Editing a minibinder against ribosomal protein uS8c

The starting design is a 63-residue minibinder that rests two helices against the small ribosomal subunit protein uS8c from Bryopsidales. Every structure here is a computed model, so each effect on binding is a prediction, not a measurement.

Target sequence: MTNDTISDVITRLRNASMLGVQTTTLPKTKSSQQILQILKQEGFIHDYKPLSVGSTKTLTGYQRSQPRPQPQFHVTFQPPRSSKPILTNLKRISRPGRRVYARQGEIPRVFGGLGIIILSTSCGMLTDKQAYQKGVGGEVVCSVW

Starting binder: HEIERQIRRYKRLIRRAERLLRIYRKKGSKFAKVYVEILEAMKKDYKRILRRLQREYAALQNQ

This is the structural model for those sequences.
């Protein structure tokens, strides 16, 4: 059983990007929403929207022994008419058992243009640019390019 | 026009990554090592994309 929802989100997005699919789904969690919000703001995905949990009432006998399905996000990587590749890769940096932190002064201003770093800070989930501007450091969650 | 523009873009990205690698490989901090690993991964991906675009461009020139 995995307790690392961030790694799951990153792995699913990376696998979907490598396969070149137009859409994918992710569990709807606070972590996935925060990451997807940044990815949309930075232009790496076109859109994301919540999917309602489908009705499973027709499976009442089966459903009694099963956990309830998790709500999900539907993620669209490219607009229907776009030919421009948006997301190249994602790399998880900080992991359970091997956390990576960056102090305020360690965040380079020049990382922009190549991609972004996503940090978990006291101010929430931020890009490297946002963390630099706010003068905060944090846990280096992943890099996106 | 679009393929040529993309080729120029990825060449610039690779050069930028190489410049940053030269700077950060000299630093000894733990974060500088992490940053080097990220830059190397980016450069590898961008080189792969550049080679693909160059082959596509060459194929169009042969029409």
């Amino acid at each position: 059983m995995t307790n690392d929802t961030i790694s799951d989100v990153i792995t699913r997005l990376r696998n979907a990007s490598m396969l070149g699919v137009q859409t994918t789904t992710l569990p709807k969690t606070k972590s996935s929403q925060q990451i997807l919000q940044i990815l949309k703001q930075e232009g790496f995905i076109h859109d994301y929207k919540p999917l309602s949990v489908g009705s499973t009432k027709t499976l009442t006998g089966y459903q009694r022994s099963q956990p309830r399905p998790q709500p999900q996000f539907h993620v669209t990587f490219q607009p229907p008419r776009s030919s421009k590749p948006i997301l190249t890769n994602l790399k998880r940096i900080s992991r359970p058992g091997r956390r990576v932190y960056a102090r305020q002064g360690e965040i380079p201003r020049v990382f922009g243009g190549l991609g972004i770093i996503i940090l978990s800070t006291s101010c929430g989930m931020l890009t490297d640019k946002q963390a630099y501007q706010k003068g905060v450091g944090g846990e280096v969650v992943c890099s996106v390019w | 026009h679009e393929i040529e523009r993309q080729i120029r873009r990825y060449k610039r990205l690779i050069r930028r990554a190489e410049r940053l690698l030269r700077i950060y490989r000299k630093k000894g901090s733990k974060f500088a090592k992490v940053y080097v690993e990220i830059l190397e991964a980016m450069k590898k991906d961008y080189k792969r994309i550049l080679r693909r675009l160059q082959r596509e461009y060459a194929a169009l020139q042969n029409q």

On the binder's first helix, L13, R16 and A17 gather around the target's L114, while L20 meets V110. The second helix runs from F31, beside the target's A102 and P108, across F111 to D45 and Y46, beside W145. Each step edits the baseline, the best design so far, which begins as this one. Edited positions always belong to the binder.

The first step combines L13H and I49Q. L13 lies against the target's L114, and I49, on the second helix, only grazes T88. The pair is predicted to weaken binding and is dropped. H13 keeps the L114 contact and adds a hydrogen bond to the backbone of G113, while Q49 has no lasting partner. Both edits trade a hydrophobic side chain for a polar one, but their effects cannot be separated.

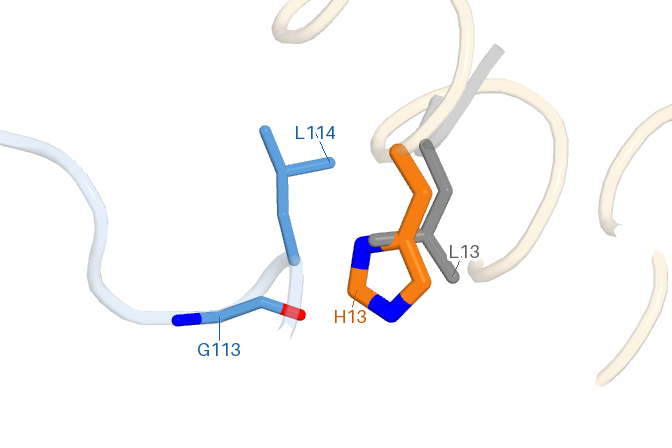
L13H near the target's G113 and L114, with the old side chain in gray, the new one in orange and target residues in blue. Here and below, any dashes link polar atoms that lie close in one sampled model; some don't hold up in repeat predictions, and the text doesn't count them.

D45E lengthens an aspartate that sits against the target's T88 and W145 and hydrogen bonds to N89 and W145. This design is predicted to bind worse, so D45 stays. Glutamate still touches T88 and bonds to W145, but loses the N89 bond and the packing on W145. Since the charge is unchanged, the likely problem is fit: one extra carbon seems to misplace the carboxylate.

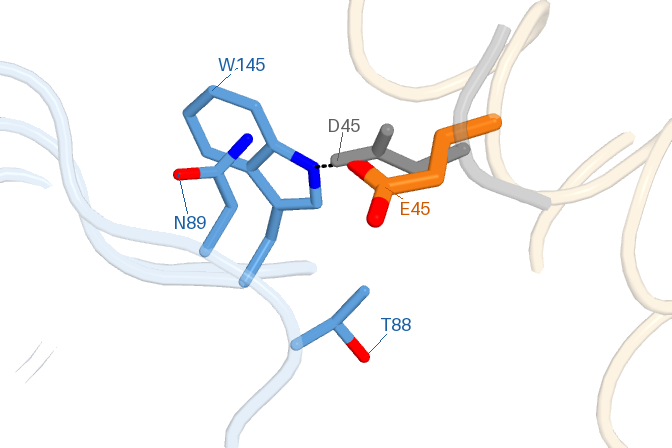
D45E with the target's T88, N89 and W145.

M42K puts a charge on the second helix where methionine nestles among the target's F111, L114 and W145. Predicted binding is about the same, and the baseline stands. Lysine gives up F111, keeps the other contacts and hydrogen bonds to S143 and the L114 backbone. Its carbon chain may stand in for methionine while its tip finds polar partners.

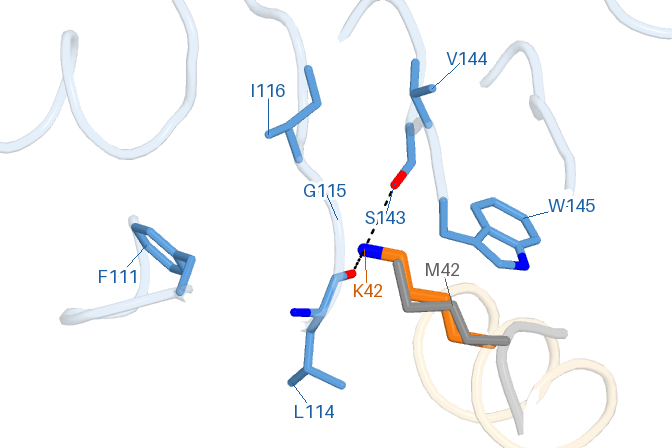
M42K among the target's F111, L114, S143 and W145.

Next, L13R is paired with D45E, replacing the leucine on the target's L114 and the aspartate bonded to N89 and W145. The result is a poorer predicted binder and is set aside. R13 shifts to G113, bonding to its backbone, and E45 retains only its contact with T88. D45E was unfavorable alone, so the arginine need not be at fault.

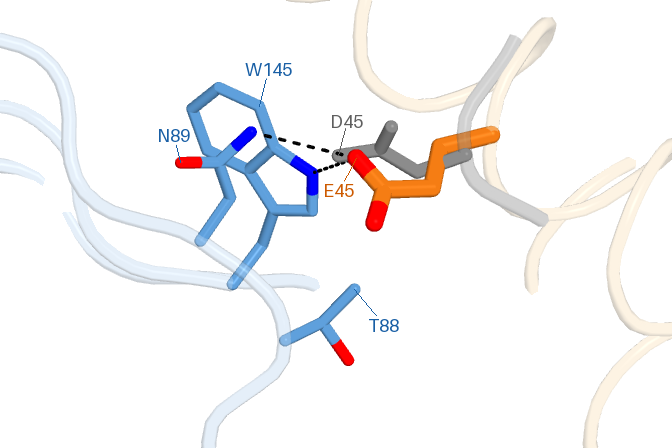
D45E beside the target's T88, N89 and W145.

A17K swaps a small first-helix residue touching the target's L114 for a long, charged one. It leaves predicted binding essentially unchanged and is not kept. K17 makes no consistent contact with the target, and may simply bend away toward solvent.

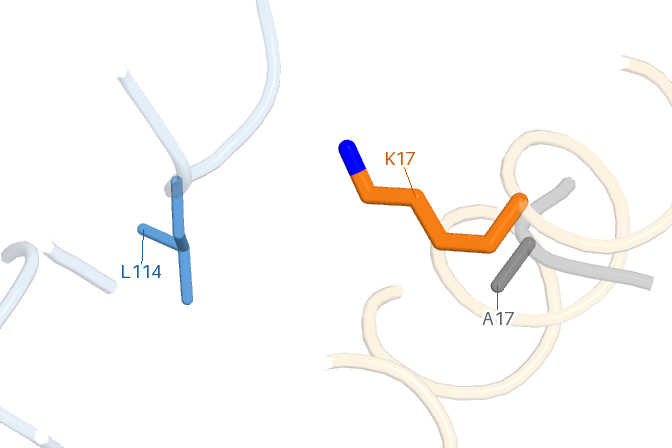
A17K next to the target's L114.

R48L changes a second-helix arginine that only brushes the target's T88. The design is predicted to bind about as well as the baseline, which remains in place. Leucine finds no stable partner, probably because this position lies beyond the useful surface.

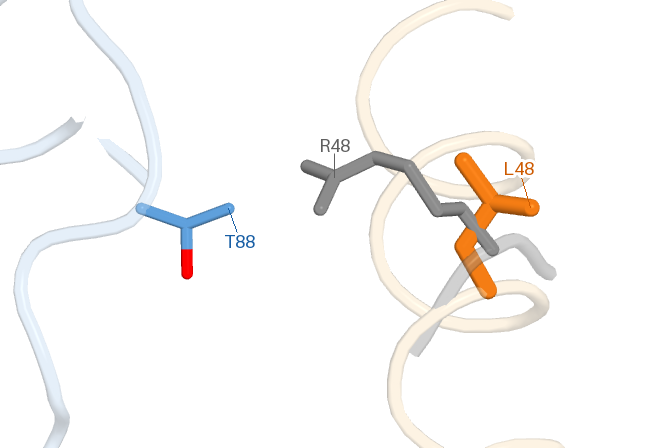
R48L near the target's T88.

The next step makes K30D and D45L on the second helix. K30 has no regular target contact, while D45 holds its bonds to N89 and W145. Together the edits are predicted to weaken binding, and neither is retained. D30 also stays clear of the target, and L45 touches W145 but cannot hydrogen bond through its side chain. Those missing bonds are a plausible cause, though the charge reversal at position 30 could contribute.

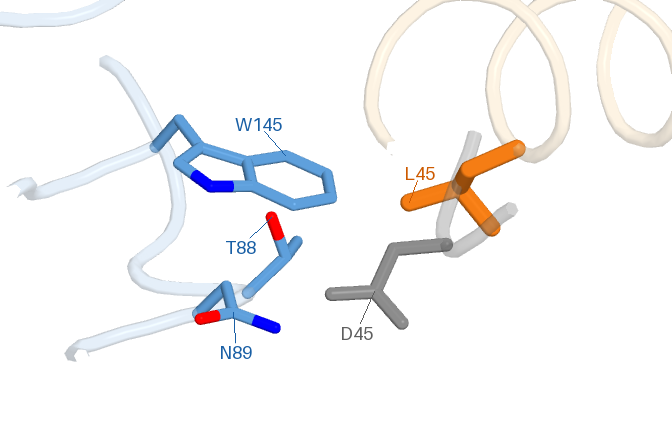
D45L with the target's T88, N89 and W145.

L13K places lysine where leucine leans on the target's L114. This is neither a better nor a poorer predicted binder, so L13 remains. Lysine preserves the L114 contact and bonds to the G113 backbone. Position 13 can evidently accept a polar tip, although that backbone bond has brought no predicted gain with histidine, arginine or lysine.

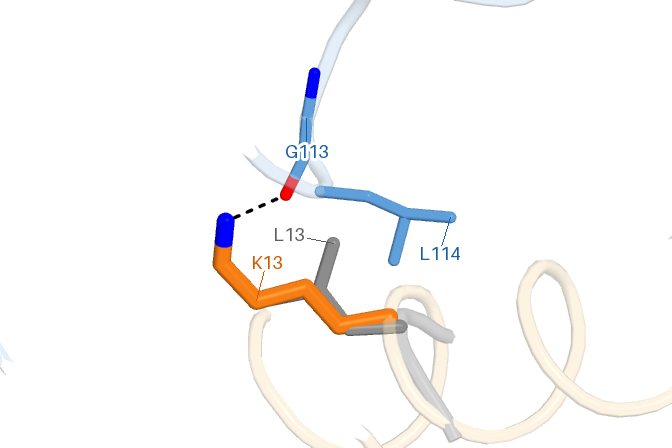
L13K beside the target's G113 and L114.

M42S sharply shrinks the side chain lying against the target's F111, L114 and W145. Predicted binding holds roughly level, and the edit is left behind. Serine reaches only W145, while elsewhere the binder's S29, K30 and F31 pick up contacts that might compensate. Given the lysine result too, position 42 looks more forgiving than its central location suggests.

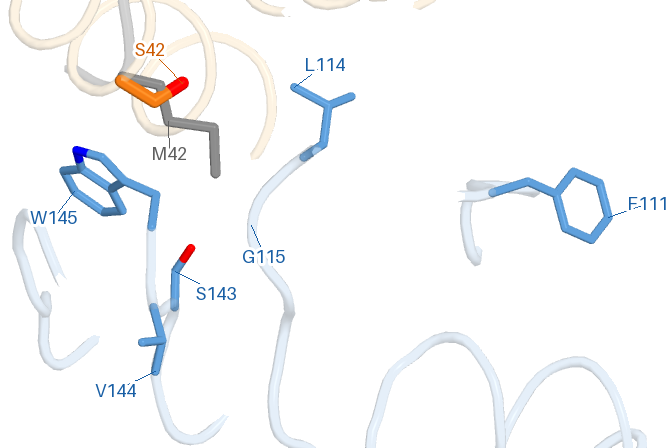
M42S with the target's F111, L114 and W145.

I38E puts an acid in the middle of the second helix, where isoleucine fits against the target's I93, F111 and S143. The design is predicted to bind far worse and is discarded. E38 forms a salt bridge with K91 and hydrogen bonds to S143 and W145, but it loses F111, and the binder's D45 loses its hydrogen bonds and its T88 contact. The new bonds probably cannot repay the cost of placing a charge on a hydrophobic patch and disturbing the polar contacts next door.

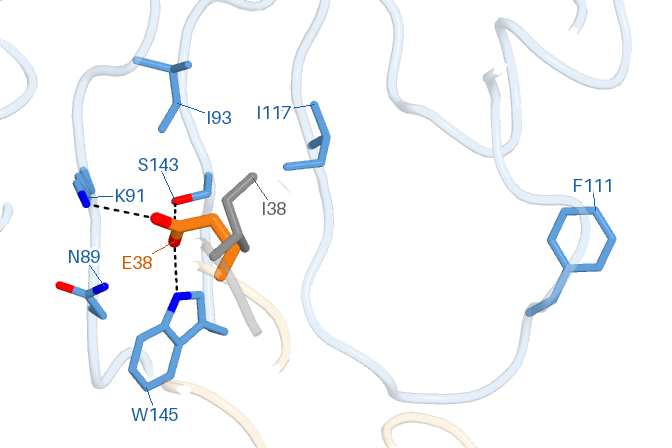
I38E among the target's K91, I93, F111, S143 and W145.

R16L replaces a first-helix arginine that rests on the target's L114. The edit is predicted to strengthen binding, and this design becomes the baseline. L16 touches the same residue, while the binder's F31 gains I117, M42 gains G115 and S29 bonds to E106. Those additions also appear in designs that did not improve, so the likelier explanation is that leucine covers the hydrophobic L114 without bringing a charge along.

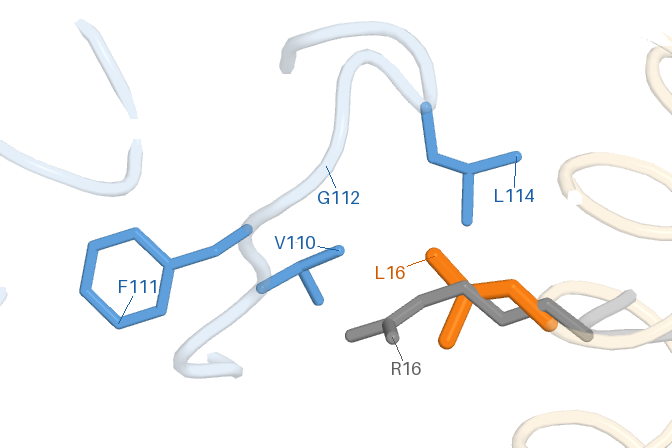
R16L near the target's V110, F111 and L114.

E37D shortens a second-helix glutamate with no persistent target contact. Predicted binding hardly moves, and E37 stays. The aspartate comes just within reach of the target's K91, seemingly too fleeting an encounter for the opposite charges to matter.

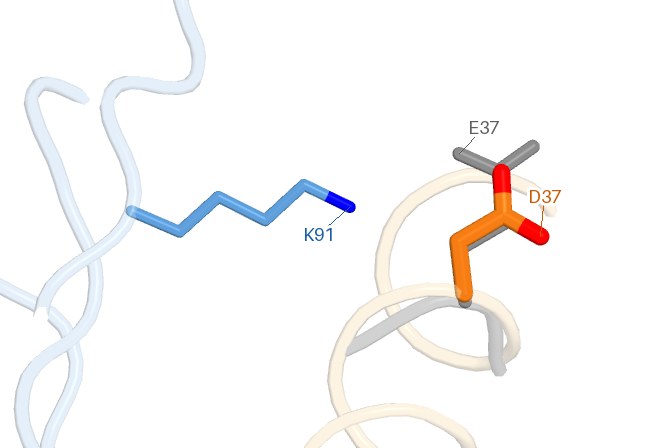
E37D near the target's K91.

L16R and F31M come next, restoring the arginine by the target's L114 and replacing a ring that touches A102, E106, P108, I117 and V140. The design is predicted to bind about as well as the baseline, so L16 and F31 stay. R16 still meets L114, M31 settles on V100, A102 and E106, and the binder's Y35 gains a bond to the E106 backbone. Because this step undoes a favorable edit at no evident cost, methionine may be making up the difference.

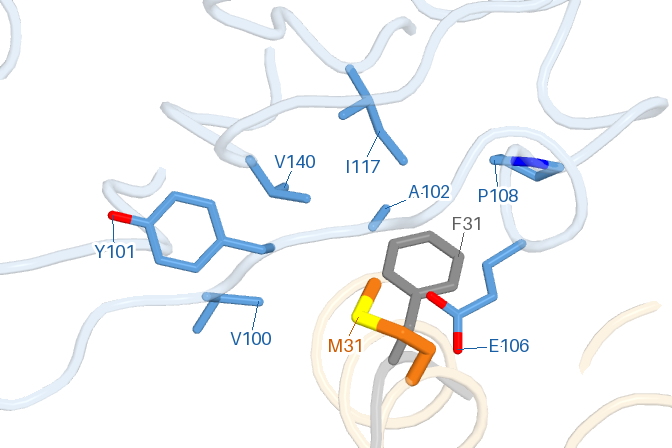
F31M with the target's V100, A102, E106, P108, I117 and V140.

The following step joins K30Y with F31M. In the baseline, K30 skims the target's R99, and F31 spreads over the patch around A102 and P108. This combination is a better predicted binder and becomes the baseline, carrying L16 with it. Y30 hydrogen bonds to R98 and lies on V100, M31 meets V100, A102 and E106, and Y35 again bonds to the E106 backbone. Tyrosine plausibly extends the interface while flexible methionine lets its neighbors settle, but neither edit was tried alone on this baseline, so the gain belongs to the pair.

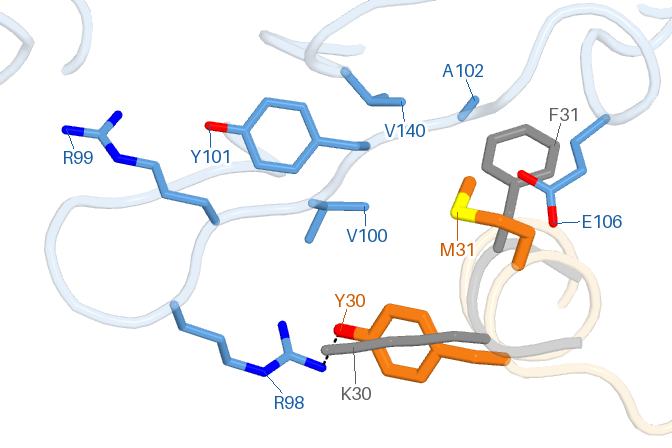
K30Y and F31M near the target's R98, V100, A102 and E106.

Y35T and D45S shrink two second-helix residues. Y35 bonds to the target's E106 backbone and covers P108, F111 and I117, while D45 bonds to N89 and W145. The design is predicted to bind worse and is passed over. T35 reaches only P108, and S45 keeps W145 but loses T88 and N89. The binder's I38, L39 and M42 all come off F111 as well, which suggests a wider loosening, though either edit could be responsible.

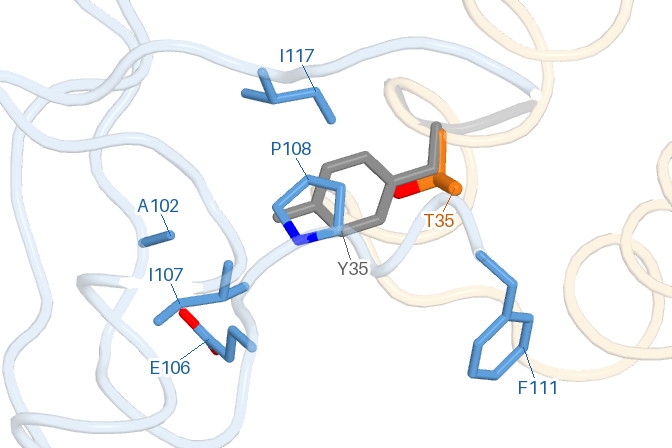
Y35T with the target's E106, P108, F111 and I117.

A17V adds bulk to the alanine touching the target's L114. It is predicted to weaken binding, so alanine stays. Valine still meets L114, but the binder's Y46 loses its packing there and M42 loses G115. Lysine was tolerated here earlier, so size alone is an unlikely explanation. Valine branches close to the backbone, which suits helices less well and may leave it unable to bend aside.

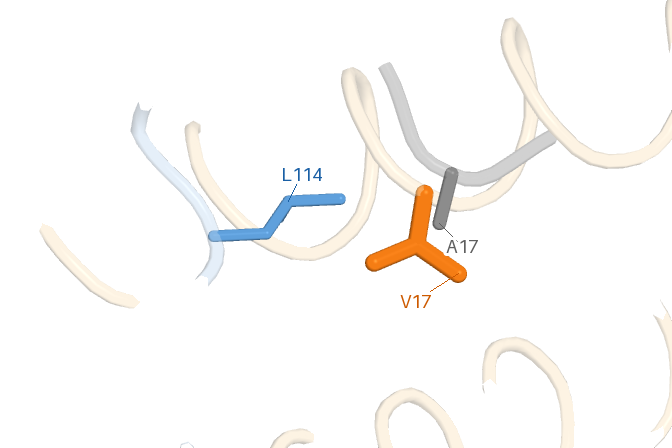
A17V against the target's L114.

K47E reverses the charge of a second-helix residue that does not engage the target. The design is a comparable predicted binder, and the baseline is retained. E47 makes no lasting contact either, consistent with a position facing away from the interface.

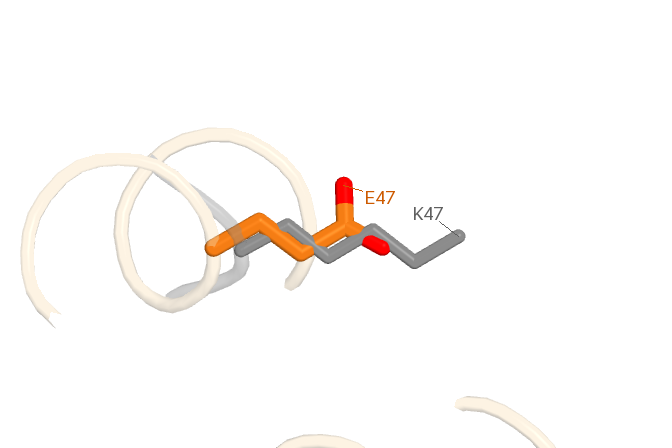
K47E, with no target residue close enough to be drawn.

I49L exchanges the isoleucine at the fringe of the target's T88 for its isomer. Predicted binding is much the same, and I49 is kept. Leucine is equally marginal against T88, so the change in shape probably has little to act on.

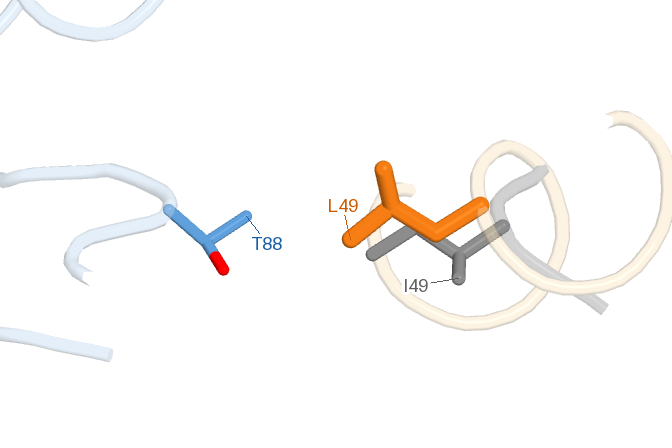
I49L near the target's T88.

D45S and I49Q together replace the aspartate bonded to the target's N89 and W145 and the isoleucine just short of T88. The pair is predicted to bind worse and is not adopted. S45 holds W145 but loses T88 and N89, while Q49 remains peripheral. Every replacement of D45 has lost the N89 bond, making that a likely cause, although I49Q also appeared in an earlier unfavorable pair and cannot be cleared.

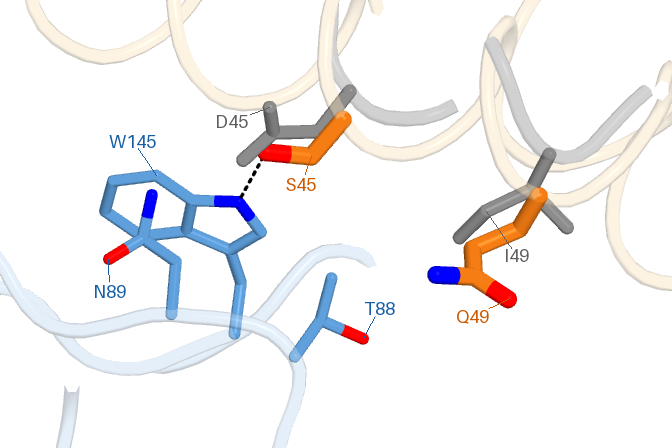
D45S and I49Q with the target's T88, N89 and W145.

The best design overall carries R16L, K30Y and F31M. It is predicted to bind far better than the starting design, and its interface is modeled with confidence.

Final binder: HEIERQIRRYKRLIRLAERLLRIYRKKGSYMAKVYVEILEAMKKDYKRILRRLQREYAALQNQ

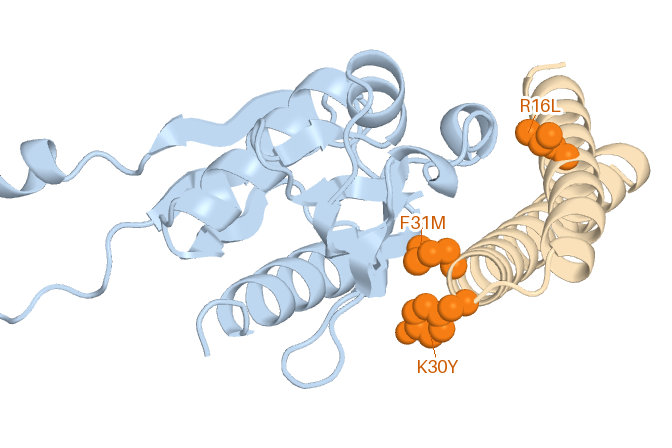
The final complex, with the target in pale blue, the binder in pale orange and the side chains that differ from the start as orange spheres.

Against this target, the predictions favor a hydrophobic center with well-placed polar groups at its ends. The center wants a nonpolar residue such as isoleucine at binder position 38, against the target's I93 and F111, and probably the large ring of Y35 beside it. At one end, aspartate at 45 has the length and chemistry to bond to both N89 and W145. At the other, tyrosine at 30 with methionine at 31 suits the surface around R98, V100 and A102. Over the target's L114, leucine is preferred to arginine at 16, and alanine to valine at 17.

Positions 13 and 42 allow some latitude, and the edits tried at 37, 47 and 48 make little predicted difference. The models argue against an acid at 38, replacing D45 and branching close to the backbone at 17. They also caution against counting on a new hydrogen bond or salt bridge when it comes at the expense of hydrophobic packing.